Engineer: How can a small helical binder satisfy a surface where aromatic rings sit among acidic and basic side chains? Covering the rings displaces water, but any polar group buried with them needs a new partner. The target is a Knr4/Smi1-like domain-containing protein from Actinomycetes.

Target sequence: MAMAEDPIQRSFPELDLDTFWDDNDYALRAYVDRPPSDELIASVEVELGYRLPALYVALMQVHNGGMPRNTCCPAPNRTTWAEDHVAVSGIMGIGREKRYSLAGSAGSHFWIAEWGYPAIGVYFADCPSAGHDMVAFDYRDCGPGGEPRVVHVDQEVDYRITVLAPDFMSFVQALRPEADFDVED

Starting binder: MEEREERVEEIFEIFMEEFEKMTYLFFPKFGSRGSGSFLRRFNRYMEKFLRRFLRRLRRVLRQ

Analyst: The binder meets that surface with two helices joined by a loop. All structures and binding effects discussed here are computed predictions rather than experimental measurements.

Engineer: Each variant mutates the best binder so far and is compared with it. What does E18W+K21L+R52N do?

Analyst: It is predicted to be harmful. In the first helix, binder E18 hydrogen-bonds to the backbone of target S129 and A130, while binder K21 forms a salt bridge with target D126. In the second, binder R52 pairs with target E156. All three charges disappear, but the variant has no reliable pose, and the blame cannot be divided.

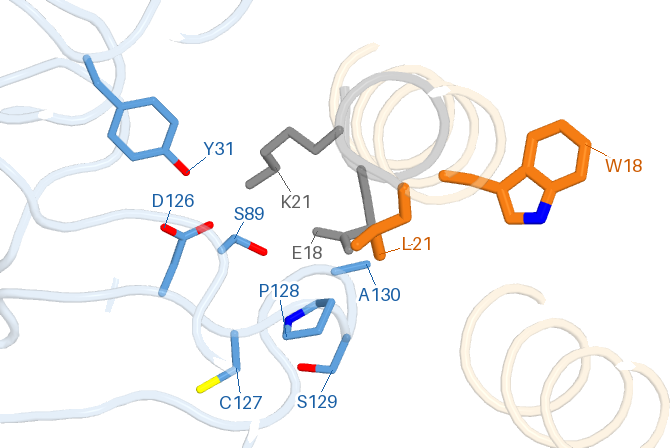
K21L and E18W, laid onto the earlier pose near target Y31, D126, S129 and A130, with old side chains gray, new ones orange and target residues blue. Only one of the repeated predictions is pictured each time, with dashes for its possible hydrogen bonds; the description keeps to bonds found in a majority of the models.

Engineer: And K21Q alone?

Analyst: Computed binding goes down. Besides reaching target D126, the lysine lies against target Y26, Y31 and Y100 and hydrogen-bonds to the last two. Glutamine's placement is uncertain, but it is shorter and neutral, so I infer that this spot favors a long chain with a positive tip.

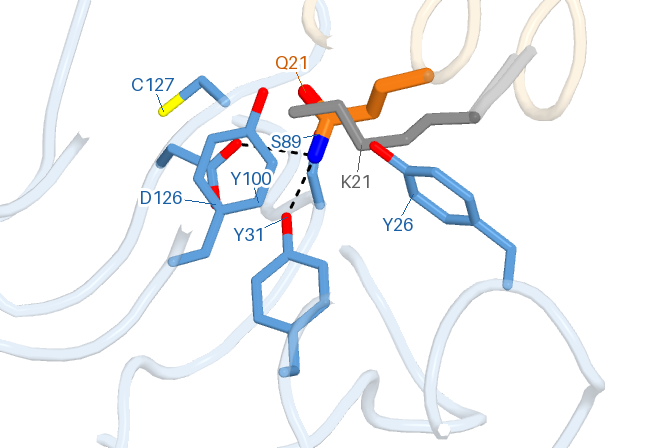
K21Q with target Y26, Y31, Y100 and D126.

Engineer: What about reversing a charge with E18K?

Analyst: The modelled interaction gets weaker. Binder E18 sits near another acid, target D126, so lysine might look attractive. However, glutamate can accept hydrogen bonds from the backbone at target S129 and A130, which lysine's amine cannot. That may matter more than the repulsion, though there is no trustworthy pose to check.

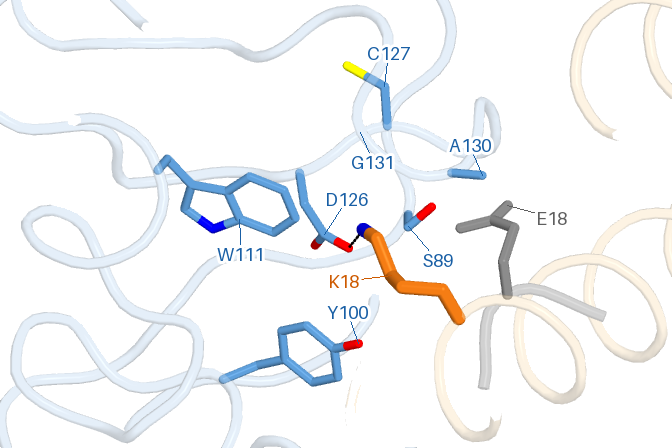
E18K with target Y100, D126, A130 and G131.

Engineer: How does K21N+K48P+R55Y fare?

Analyst: The predicted effect is negative, and the binding arrangement is unresolved. Asparagine cannot keep binder K21's salt bridge. Proline removes the side chain of binder K48, which bonds to the backbone of target T80, and may also distort the second helix. Binder R55 only grazes target H132 and E156. None of these effects is isolated.

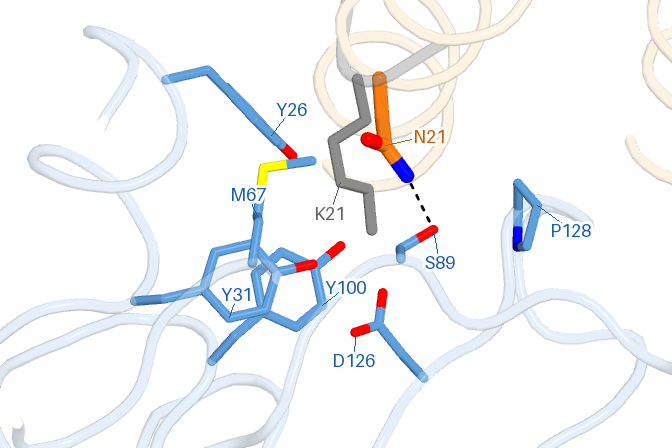
K21N with target Y26, Y31, Y100 and D126.

Engineer: What happens with E18L+L25I+Y45D?

Analyst: Computed binding falls. Leucine cannot make binder E18's hydrogen bonds. Binder L25 rests against target P128, and binder Y45 brushes the same proline, so the other mutations alter the shape and charge beside it. With no dependable pose, any of the three could be responsible.

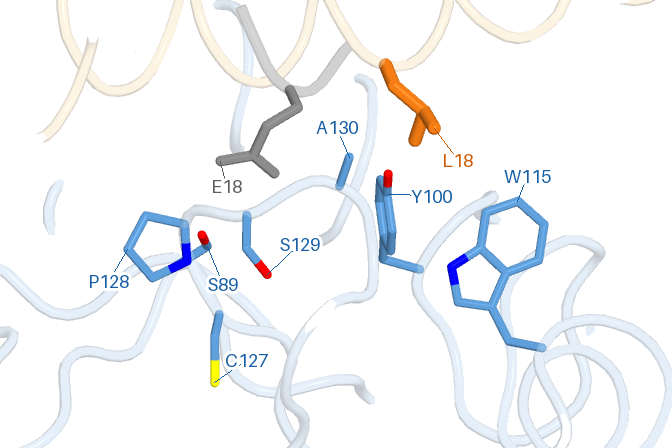
E18L with target P128, S129 and A130.

Engineer: And K21Y+K48I+R52Y?

Analyst: This combination is predicted to be harmful. It removes the positive groups through which the binder engages target D126, the T80 backbone and E156. The new side chains offer hydrophobic surface, which plausibly fails to compensate, although their contacts cannot be established.

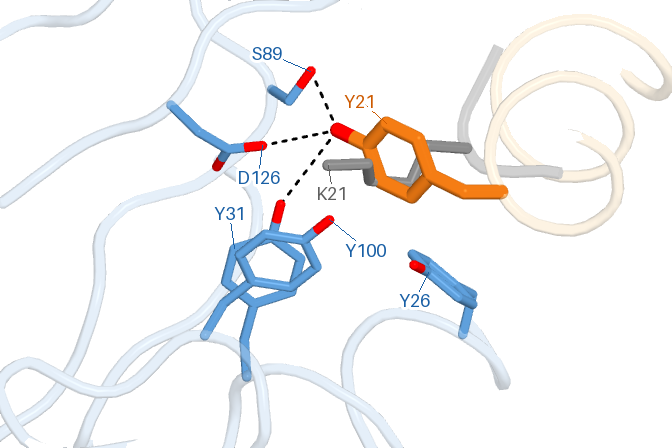
K21Y with target Y26, Y31, Y100 and D126.

Engineer: What does R33F do in the binder's loop?

Analyst: It is predicted to be harmless, with no clear benefit. The arginine only skims target A179, and phenylalanine finds no lasting partner. Elsewhere, binder S37 gains a hydrogen bond to target D182, but that is not enough for the variant to be kept.

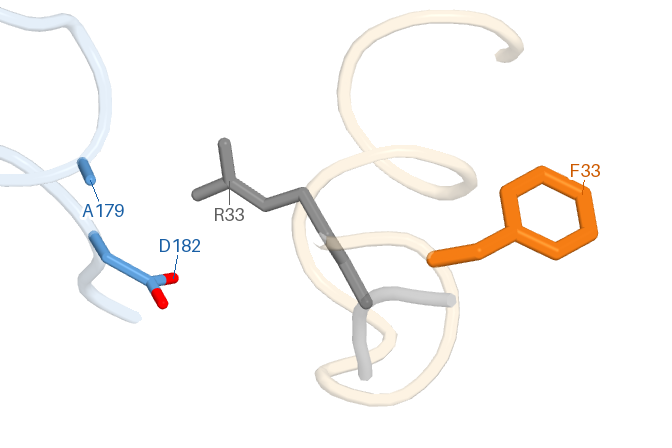
R33F with target A179 and D182.

Engineer: And S37H, early in the second helix?

Analyst: Computed binding stays about level. Serine lies at the fringe of target D182, E184 and D185, and histidine makes only glancing contact with E184. Target R99 trades its salt bridge with binder E13 for one with binder E17. Position 37 seems peripheral, and serine stays.

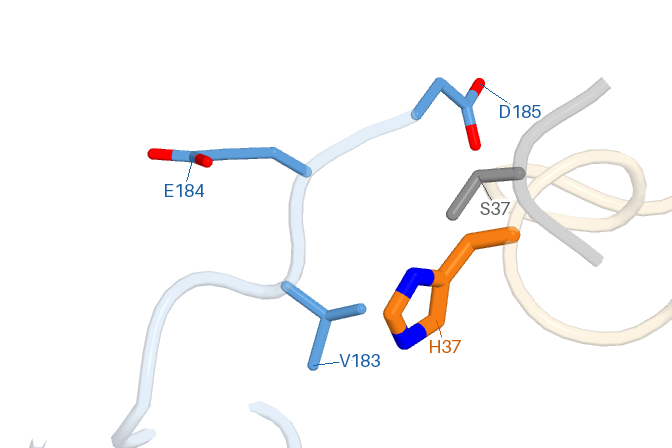
S37H, with the old binder laid onto the new pose, near target V183, E184 and D185.

Engineer: How about R55K?

Analyst: The predicted effect is neutral. The charge is preserved, and arginine's faint contact with target H132 and E156 gives way to no persistent contact. Salt bridges appear from binder E17 to target R99 and from binder R40 to target E184, without a clear net gain. The starting binder remains the best design so far.

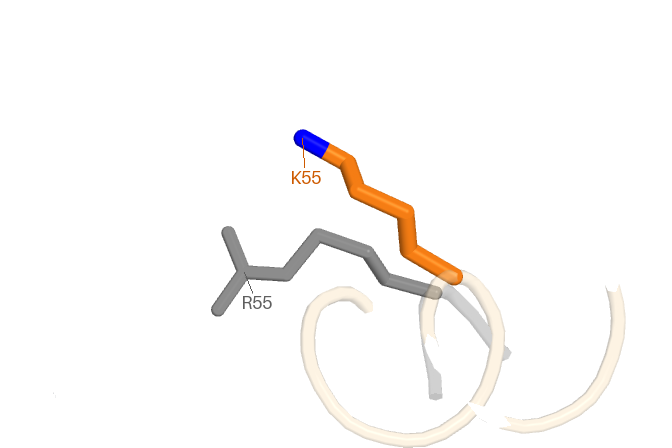
R55K, with the old binder laid onto the new pose and no target residue close enough to draw.

Engineer: What does R52Q do?

Analyst: The modelled interaction gets stronger. Arginine lay against target S129 and H132 and paired with E156. Glutamine keeps the H132 contact, meets target W115 and hydrogen-bonds to target Q155, while binder R56 gains a bond to the backbone of target E114. A neutral amide apparently suits this partly aromatic spot, and binder K48 now pairs with target E156. R52Q is carried forward.

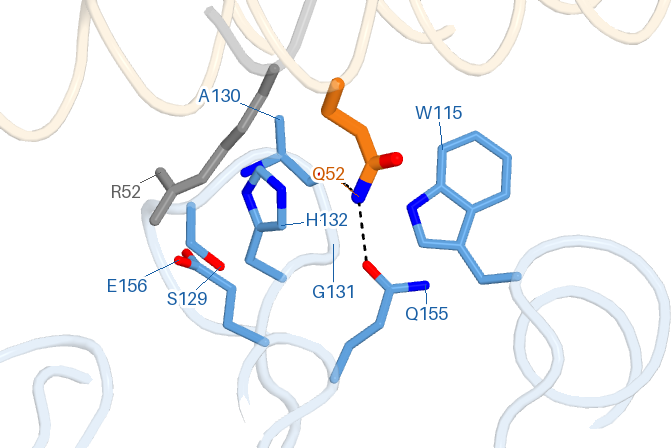
R52Q with target W115, H132, Q155 and E156.

Engineer: On that background, what about K48I+R51F+Q52N?

Analyst: Computed binding goes down, and no convincing pose emerges. Isoleucine cannot preserve binder K48's salt bridge to target E156, and asparagine shortens the side chain that reaches target W115 and Q155. Binder R51 had no steady partner to lose. The individual costs are unknown.

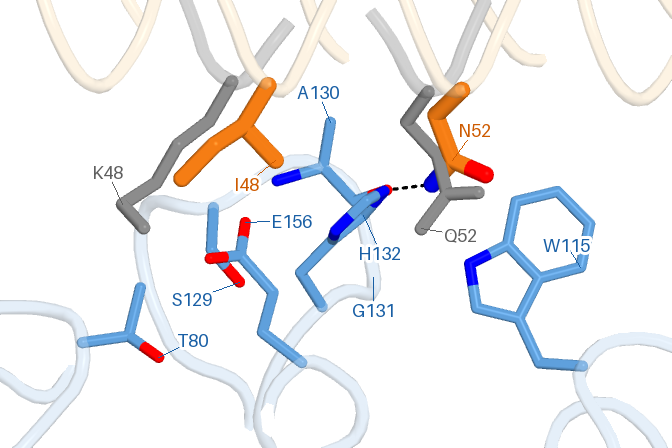
Q52N and K48I with target T80, W115, H132 and E156.

Engineer: And E18A+Y24F+R41S?

Analyst: The predicted effect is strongly negative. Binder E18 contacts target A130, binder Y24 lies against target N24 and Y26, and binder R41 leans on target W81. Two long charged side chains are cut short and a ring loses its hydroxyl. The variant cannot be placed reliably, so which loss matters most is unclear.

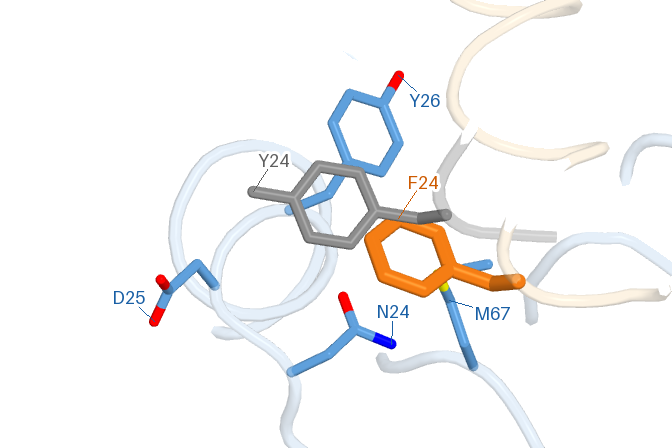
Y24F with target N24, D25, Y26 and M67.

Engineer: What does Q52N do by itself?

Analyst: It is predicted to be harmful. Asparagine keeps the amide but is one methylene shorter. Its pose is uncertain, yet a reasonable inference is that it cannot reach target W115, H132 and Q155 as glutamine does. Length seems to matter along with chemistry.

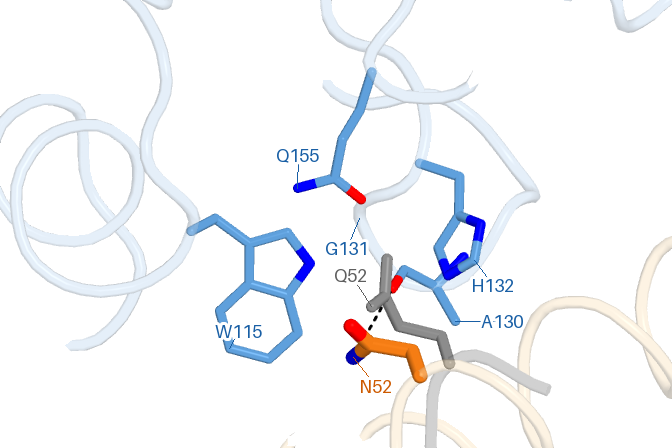
Q52N with target W115, H132 and Q155.

Engineer: How does K21E+K48A+R55Y compare?

Analyst: The modelled interaction gets much weaker. Binder K21 and K48 pair with target D126 and E156, whereas binder R55 has no regular contact. Both salt bridges become impossible, and glutamate could repel target D126. That fits the other substitutions at position 21, but this variant gives neither a credible pose nor a single culprit.

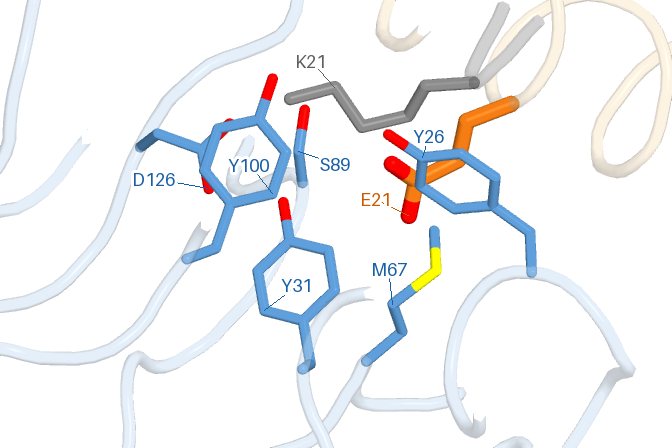
K21E, laid onto the earlier pose, near target Y26, Y31, Y100 and D126.

Engineer: What about I14F in the first helix?

Analyst: It is predicted to be helpful. In the best design so far, isoleucine contacts target F110. Phenylalanine reaches F110, W111 and W115, suggesting that a broad ring covers this aromatic cluster more fully. Binder K21 also gains a hydrogen bond to target Y100, and binder R41 a salt bridge to target D182, though binder Y45 leaves target W81. I14F is kept alongside R52Q.

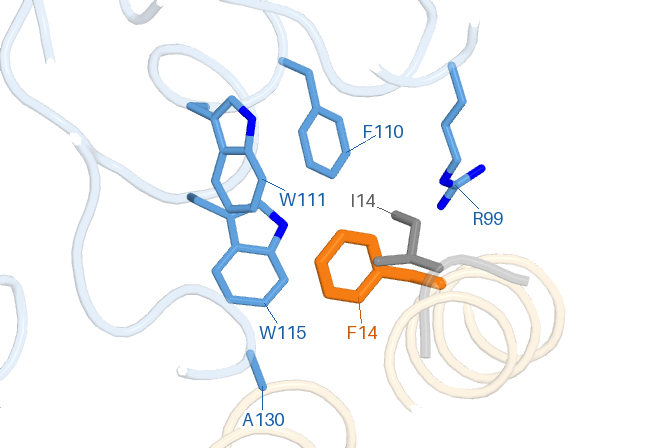
I14F with target F110, W111 and W115.

Engineer: And E17H+Y24F+F49L?

Analyst: Computed binding goes up sharply, and all three are kept. Binder E17 hydrogen-bonded to target Y26 and lay against R99, whereas histidine both contacts and hydrogen-bonds to R99. Binder F24 keeps target N24 and Y26, exchanging D25 for the more hydrophobic M67. Binder L49 touches target A130, as phenylalanine did.

The pose also shifts. Binder R7 pairs with target E114, binder M22 meets target P128, and binder E18 moves away from target D126 and A130. The gain may come from this overall reseating, and no one mutation can be credited. Y24F, after all, also appeared in a variant predicted to be much weaker.

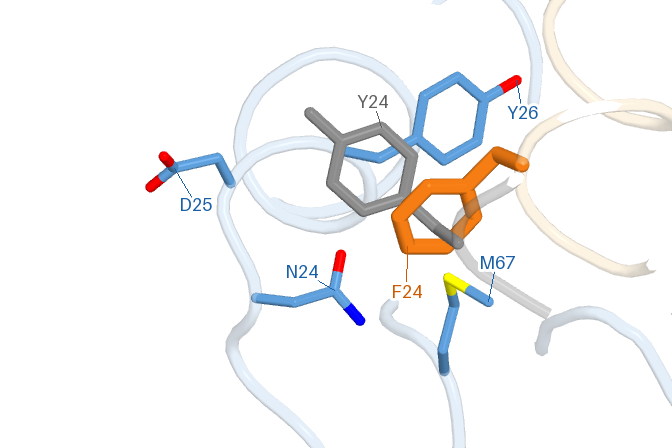
Y24F with target N24, D25, Y26 and M67.

Engineer: Which design is best overall?

Analyst: The one carrying I14F+E17H+Y24F+F49L+R52Q. Its interface is confidently modelled, and its predicted binding is far stronger than the starting binder's.

Final binder: MEEREERVEEIFEFFMHEFEKMTFLFFPKFGSRGSGSFLRRFNRYMEKLLRQFLRRLRRVLRQ

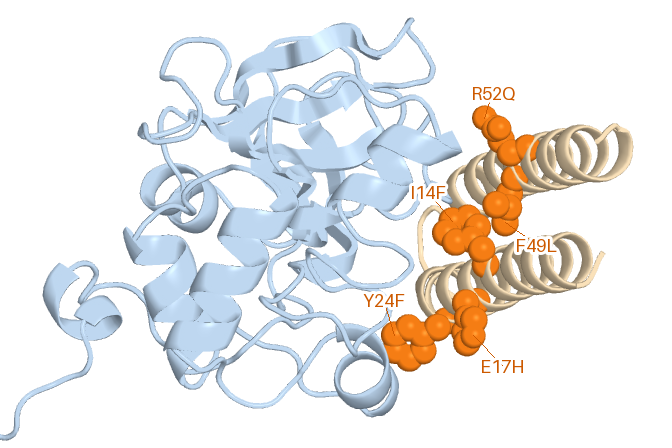
The whole final complex, with the target pale blue, the binder pale orange and side chains that differ from the start as orange spheres.

Engineer: So what does this target want from a binder?

Analyst: The predictions favor an aromatic ring at binder position 14, against target F110, W111 and W115, and glutamine at 52, beside W115. They favor lysine at 21, running past target Y26 and Y100 to D126, and glutamate at 18, which ends up hydrogen-bonded to Y100. Binder H17, F24 and L49 are supported as a set.

In the final model, binder M22, L25, F26, F38 and Y45 cover the target's surface around P128 and W81. Charges surround these contacts: binder R7 and R56 pair with target E114, R44 and K48 with target E156, K29 with target E178, R40 with target D185, and E20 with target R29. Those roles rest on modelled contacts rather than isolated mutations.

The predictions argue against removing the positive charge at binder position 21, reversing it at 18, shortening glutamine 52, or stripping several polar contacts at once. The mutations tried alone at binder positions 33, 37 and 55, on the edge of the interface, make little predicted difference.